Client: A tryptophan sits in one of the helices at the binding site on my target, a DUF6953 family protein from Pseudomonadota. Here is the target sequence: MKATASDAAAWMKNFIESNAILYQEVAVGEIIRQFGDHLSTVNSNGNLAISAAVLKVFNTITGNDVVWVRSERMWRKRQPYDSPGRQQP

The binder is a nanobody, starting as: QVQLQESGGGLVQAGGSLRLSCAGSGRLSDYEFVAWFRQAPGKEREFVSSIYFDNGLTVYRDSVKGRFTIARDNAANAVYLQMNSLKPEDTAVYYCAAYDRPTNKLYWGQGTQVTVSS

Predicted complex (target, then binder):
């Protein structure tokens, strides 16, 4: 049986809980290795990325508690200094 | 749990090269991957490169592709980061980390300073 988008998203959430920060490059590599390359995609730049299905579930199960830091290409727990919303510069 | 120690940092002129080493108190090949991260003053820590021990798969941050090479040496129980064509923006403290999949934990070294002068 193939691993699901929910399996990969749960791993992402648990990784952040254990390690505080999850870099996109780490996430895509581990998702491919643990759950399979069907949960990855190739973006418009030709680079490996996490599938939209995984990110949809991840965004849902982490809600406002996790932010995306665009400049560092990583997720981390929300901090008091963060702007409203999931996206941070 | 493994204890990691980086070495090989220092001061180098732009265009120069350095080789960083990450040595472990326990067998590094028991871990899923070893990765290098770096942190410049006033910035958040960023991913640089990783290597998986079972198949040698490597991953690089785009800004270091073609300039940096990660390699493993199981006999020496070490992972290396060969840094070529260094730029002032590569100046940072470099950390290695080993990922233990069963505990879902990264174990971090203490860091080694790399300074690239223009």
């Amino acid at each position: 049986m193939k691993a699901t988008a929910s399996d990969a998203a749960a791993w992402m959430k648990n990784f952040i809980e254990s390690n505080a920060i999850l870099y996109q490059e780490v996430a895509v590599g581990e998702i491919i290795r643990q759950f399979g390359d069907h949960l990855s995609t190739v973006n418009s730049n030709g680079n490996l990325a996490i599938s939209a299905a995984v990110l949809k579930v991840f965004n849902t199960i982490t809600g406002n508690d996790v932010v995306w830091v665009r400049s560092e290409r990583m997720w981390r727990k929300r901090q008091p200094y963060d702007s409203p919303g999931r996206q941070q510069p | 749990q493994v204890q990691l120690q980086e070495s090989g940092g220092g001061l180098v002129q732009a265009g120069g090269s350095l080789r960083l080493s990450c040595a472990g108190s326990g067998r590094l090949s028991d871990y899923e991957f070893v990765a290098w991260f770096r942190q410049a003053p006033g910035k958040e820590r960023e991913f640089v490169s990783s290597i998986y021990f079972d198949n040698g798969l490597t991953v690089y941050r785009d800004s270091v592709k073609g300039r940096f090479t990660i390699a493993r040496d199981n006999a020496a129980n070490a992972v290396y980061l060969q840094m070529n064509s260094l730029k002032p923006e590569d100046t940072a403290v470099y950390y290695c980390a080993a990922y233990d999949r069963p505990t879902n934990k990264l174990y971090w070294g203490q860091g080694t300073q790399v300074t690239v002068s223009s």

Consultant: That tryptophan is the target's W11. The site is mostly helical and also includes F15, V26, E30 and R33, with Y23 in a loop. Numbering runs sequentially along each chain, without an antibody scheme. Every structure and binding outcome here is computed, not measured. Each round is compared with the baseline, the best design up to that point.

Client: The binder's E32, in CDR1, forms a salt bridge with the target's R33 and lies against the like-charged E30. Does E32S make it stickier?

Consultant: Yes, it is predicted to be stickier. S32 hydrogen-bonds to E30, and the binder's Y52 gains contact with the target's G29. A small, neutral side chain probably relieves crowding and repulsion, outweighing the lost salt bridge. E32S enters the baseline.

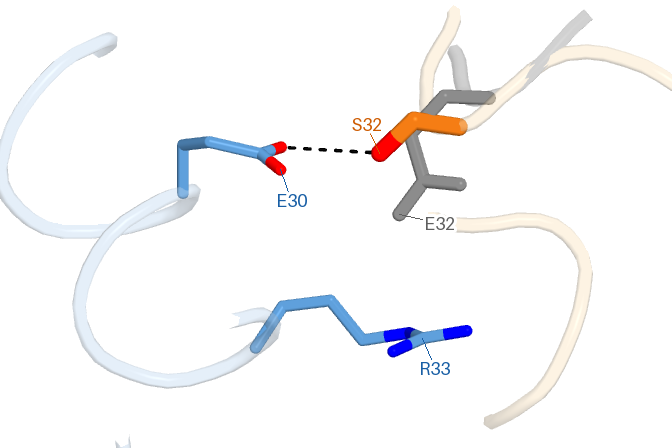
E32S beside the target's E30 and R33, with the old side chain gray, the new one orange and target residues blue. Each close-up shows one of several predicted models, with close polar atoms joined by dashes; the text follows the consensus of the predictions, so the two can differ.

Client: In CDR3, L106 rests on the target's F15 and N19, and its backbone hydrogen-bonds to N19. Is binding predicted to drop with L106V?

Consultant: No, it is predicted to stay level. Valine keeps all those contacts, and a backbone bond needs no particular side chain. The baseline retains leucine.

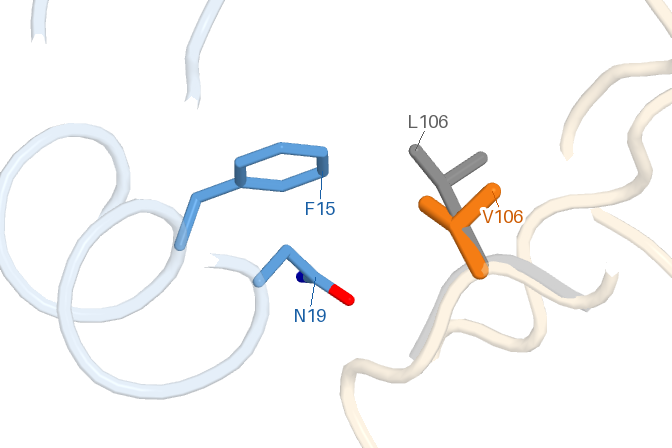
L106V with the target's F15 and N19.

Client: Y99, also in CDR3, hydrogen-bonds to the target's W11 and packs against F15 and E30. Does the Y99V variant bind more tightly than the baseline?

Consultant: No, predicted binding is far weaker. No reliable bound arrangement emerges, so there are no new contacts to read. Valine presumably lacks both the reach and the hydroxyl to do tyrosine's job.

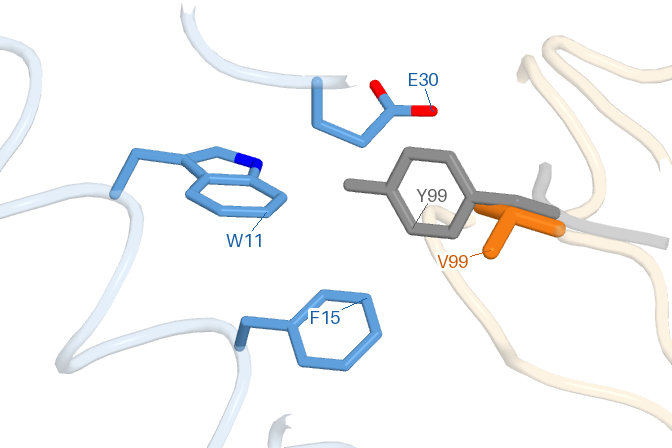
Y99V with the target's W11, F15 and E30.

Client: What does Y99W do to affinity, putting a larger ring against the same three target residues?

Consultant: It sharply reduces predicted affinity, again leaving the binder's placement uncertain. Being aromatic seems insufficient: tryptophan has a different shape and carries its hydrogen-bonding group elsewhere.

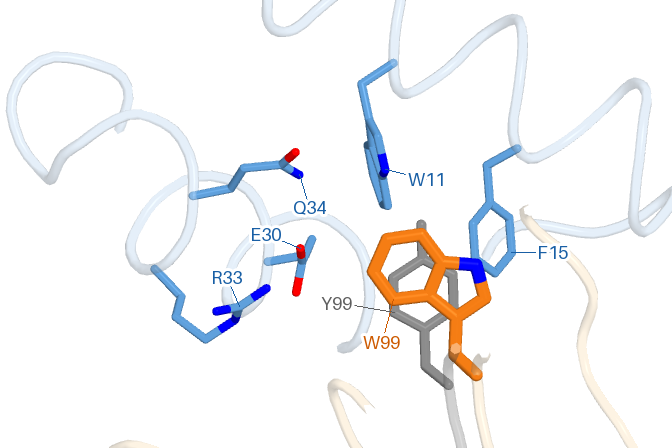
Y99W among the target's W11, F15, E30, R33 and Q34.

Client: Does Y99L, replacing that tyrosine and its bond to W11, make the binder stickier?

Consultant: No, it is modelled as less sticky, though the loss is milder. Leucine still packs against F15 and E30 but cannot hydrogen-bond to W11, and the binder's Y52 loses hydrogen bonds to G29 and E30. Packing alone apparently does only part of the job, so Y99 stays.

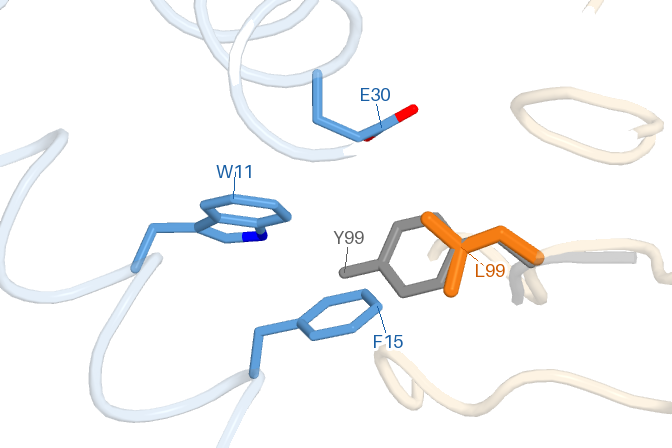
Y99L with the target's W11, F15 and E30.

Client: Y52, in CDR2, lies on the target's G29, E30 and R33, hydrogen-bonding to the backbone of the first two and to E30's side chain. Assume Y52W is introduced. Is binding expected to drop?

Consultant: No, it is expected to rise. Tryptophan gives up the backbone bonds but keeps a hydrogen bond to E30 and extends the packing to V26. Glycine has no side chain, so the helix at G29 plausibly offers room for a broad ring. Y52W joins E32S in the baseline.

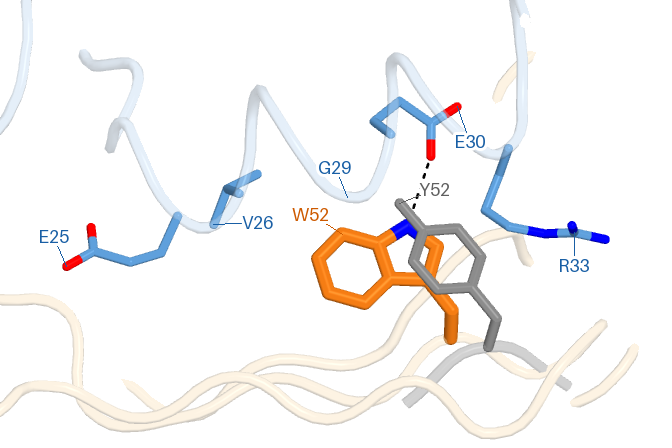
Y52W against the target's E25, V26, G29, E30 and R33.

Client: Nearby in CDR2, D54 packs against the target's R33 and forms a salt bridge with it. Does the D54S variant bind more tightly?

Consultant: No, computed binding is essentially unchanged. Serine only grazes R33, which suggests the salt bridge adds little overall, perhaps because water competes for both charges. The baseline keeps D54.

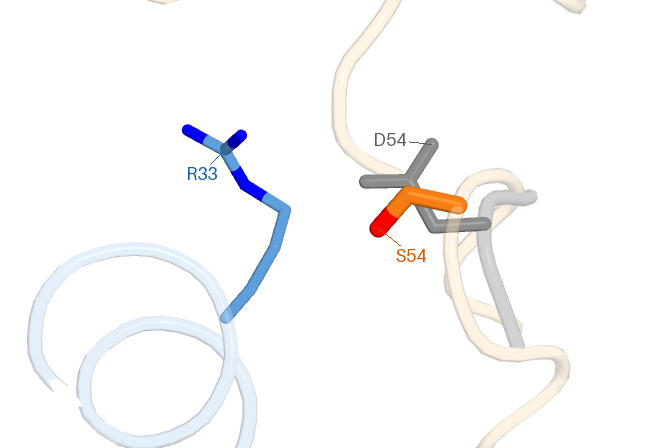
D54S beside the target's R33.

Client: R101, in CDR3, has a salt bridge to the target's E30 and touches Q34. What does R101Y do to affinity?

Consultant: It raises predicted affinity. Tyrosine merely brushes E30, R33 and Q34, so its own contacts don't explain the gain. The binder's S32 now hydrogen-bonds to and packs against R33, so arginine may have been hindering its neighbors. R101Y is carried forward.

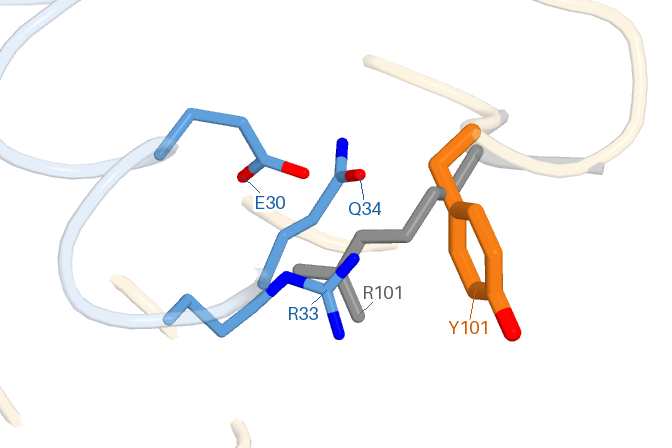
R101Y near the target's E30, R33 and Q34.

Client: Y101F removes the hydroxyl from that lightly touching tyrosine. Is the binder any stickier?

Consultant: No, about equally sticky in the prediction. Phenylalanine settles against the target's Q34, and the hydroxyl appears dispensable. The baseline stays as it is.

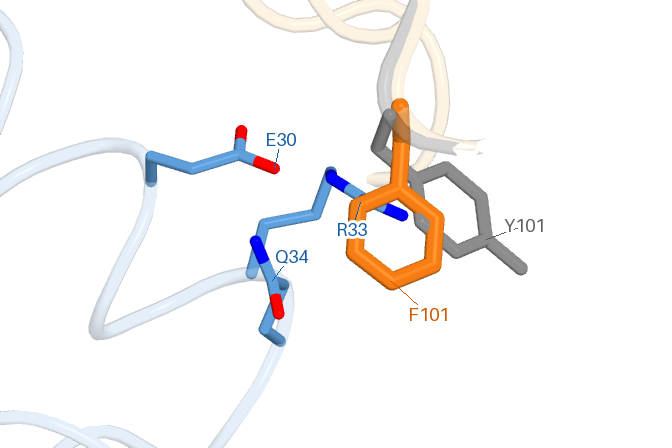
Y101F near the target's E30, R33 and Q34.

Client: Back to D54, with its packing and salt bridge to the target's R33. Is binding predicted to drop with D54Y?

Consultant: Yes, it is predicted to drop steeply. Tyrosine still lies against R33, but the salt bridge goes, and the binder's Y99 loses the packing it has in this baseline against the target's W11. Since serine is tolerated, bulk is a likelier cause than lost charge.

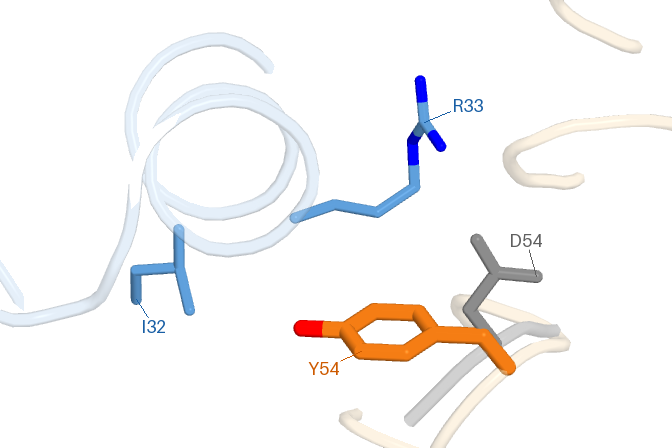
D54Y with the target's I32 and R33.

Client: The binder's S32 now hydrogen-bonds to the target's E30 and R33 and packs against R33. Does the S32Y variant bind more tightly than the baseline?

Consultant: No, modelled binding is weaker. Tyrosine finds no lasting contact with the target, and the framework residues R45 and F47 lose their hold on the target's Y23. The ring probably cannot fit where serine does, and the binder may shift as a result.

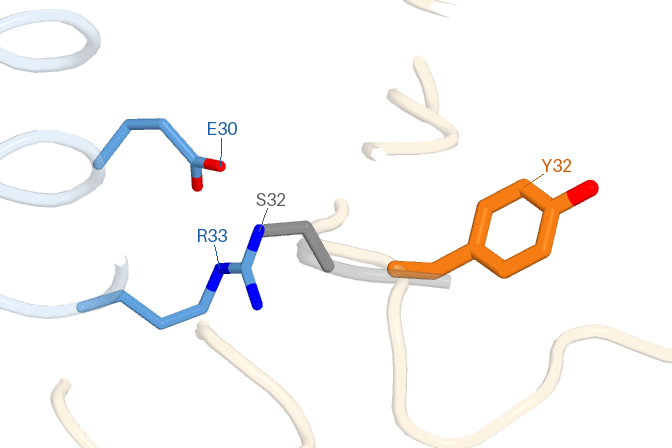
S32Y near the target's E30 and R33.

Client: And what does D54I do to affinity, in place of the aspartate paired with the target's R33?

Consultant: It greatly reduces predicted affinity. Isoleucine touches R33, but the binder's Y99 again loses its packing on the target's W11. Together with the serine and tyrosine results, this suggests position 54 suits a small polar side chain.

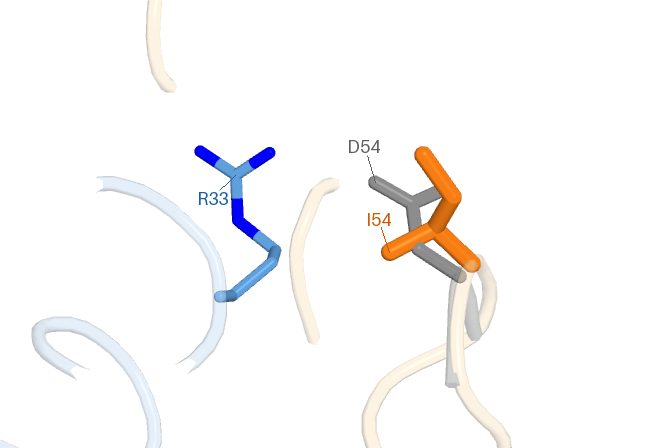
D54I beside the target's R33.

Client: In this baseline, Y99 hydrogen-bonds to the target's W11 and packs against W11, F15 and E30. Does Y99D make the binder stickier?

Consultant: No, it is predicted to be far less sticky, with no dependable model of the complex. Aspartate would remove the ring's packing and bring a negative charge near E30, and both probably hurt.

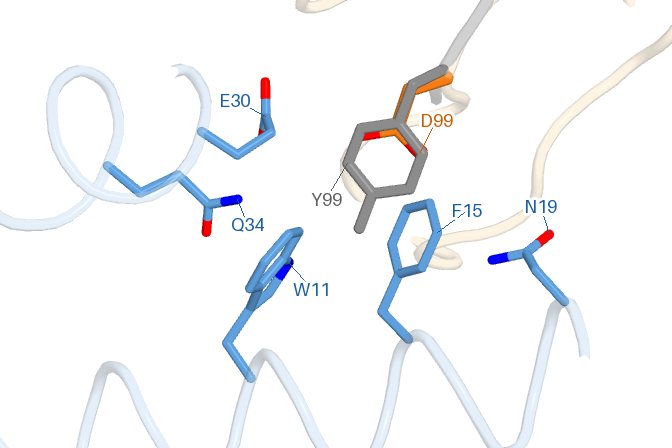
Y99D among the target's W11, F15, N19, E30 and Q34.

Client: F33, in CDR1, rests on the target's V26. Assume F33V is introduced. Is binding expected to drop?

Consultant: Yes, it is expected to drop heavily, and the binder has no convincing placement. Valine may leave a gap over V26, or the ring may also support the binder's own loops. This one mutation cannot separate those explanations.

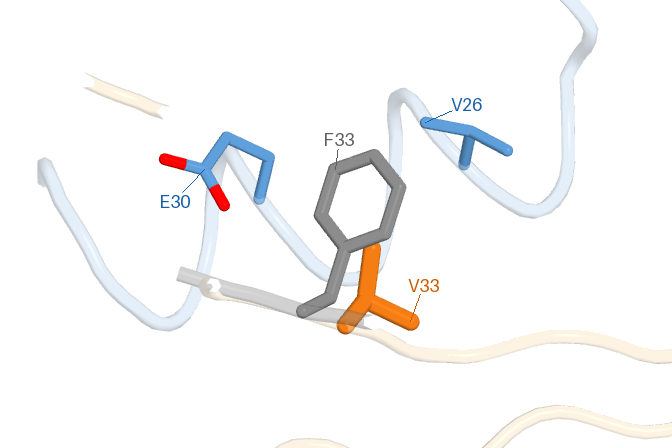
F33V with the target's V26 and E30.

Client: Y101 only skims the target's E30, R33 and Q34. Does the Y101I variant bind more tightly?

Consultant: No, predicted binding is essentially unchanged. Isoleucine packs against R33 and Q34, while the binder's S32 loses its packing on R33. An aromatic ring seems unnecessary here, though the baseline keeps it.

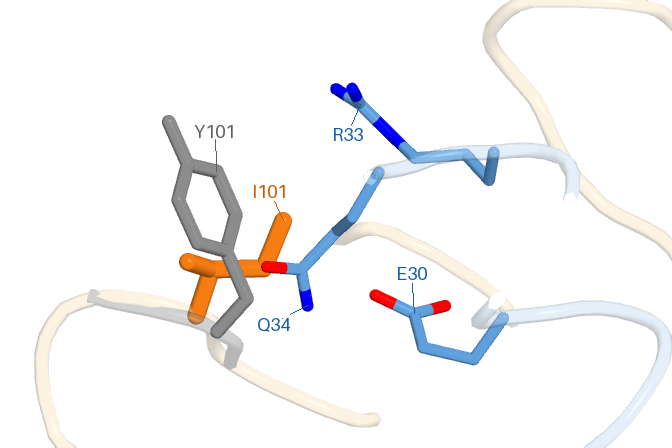
Y101I near the target's E30, R33 and Q34.

Client: What about Y101K, which swaps that loose tyrosine contact for a positive side chain? What happens to affinity?

Consultant: Computed affinity stays about where it is. Lysine lies against the target's Q34 without forming a salt bridge to E30. Positive charge alone is therefore unlikely to explain arginine's poorer showing, which may reflect its particular shape or its pairing with E30.

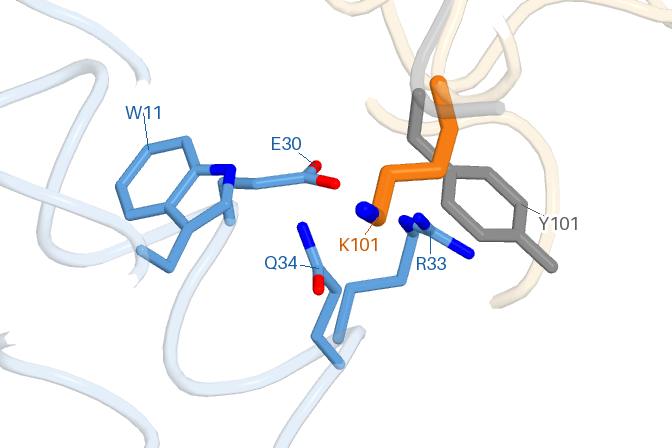
Y101K with the target's W11, E30, R33 and Q34.

Client: Does Y101N, a short amide in place of the same glancing ring, make the binder stickier?

Consultant: No, it is predicted to be about equally sticky. Asparagine hydrogen-bonds to the target's E30 and Q34, but those bonds may simply replace ones to water. Y101 remains.

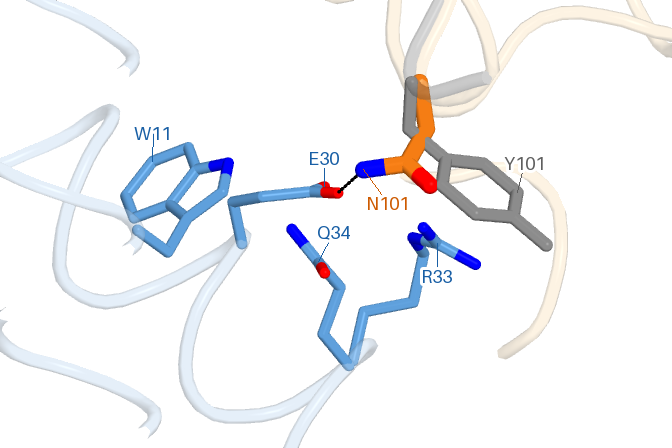
Y101N with the target's W11, E30, R33 and Q34.

Client: Take S32 again, hydrogen-bonded to the target's E30 and R33. Is binding predicted to drop with S32N?

Consultant: Yes, it is predicted to drop a long way. Asparagine keeps a hydrogen bond to E30 and packs against both residues, but loses the bond to R33. Those contacts don't account for so large a fall, although glutamate, tyrosine and asparagine all trail serine, which points to limited room.

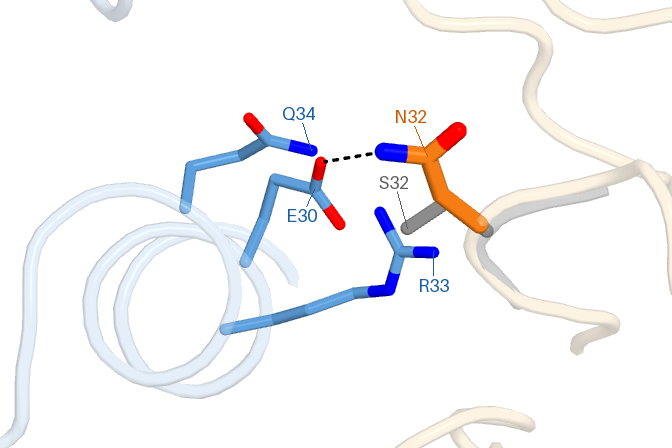
S32N with the target's E30, R33 and Q34.

Client: Which design comes out best overall?

Consultant: The one carrying E32S, Y52W and R101Y, which is predicted to bind far better than the start and has a confidently modelled interface. Its sequence is: QVQLQESGGGLVQAGGSLRLSCAGSGRLSDYSFVAWFRQAPGKEREFVSSIWFDNGLTVYRDSVKGRFTIARDNAANAVYLQMNSLKPEDTAVYYCAAYDYPTNKLYWGQGTQVTVSS

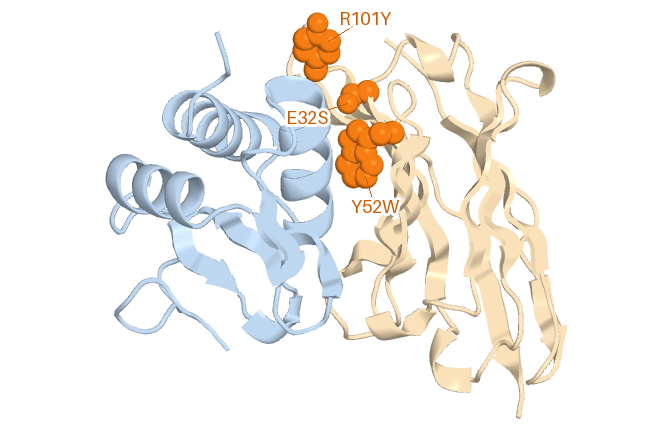
The whole final complex, with the target pale blue, the binder pale orange and the side chains that differ from the start as orange spheres.

Client: So what does this target want from a binder?

Consultant: The predictions favor three aromatic side chains against its helices: Y99 bonded to the target's W11 and packed on F15 and E30, F33 on V26, and W52 across V26, G29, E30 and R33. Near the target's E30 and R33, they favor serine at binder position 32 and a small polar residue, aspartate or serine, at 54.

Position 101 accepts tyrosine, phenylalanine, isoleucine, lysine or asparagine about equally, and 106 takes leucine or valine. The binder's framework residues F37, R45 and F47 meet the target's Y23, and N104 hydrogen-bonds to N14, S18 and N19, but these positions are untested.

The predictions argue against replacing Y99, shrinking F33, enlarging S32, placing bulky hydrophobic residues at 54 or restoring arginine at 101. They also give little reason to chase salt bridges here, since each of the binder's three starting ones can be removed with predicted binding level or better.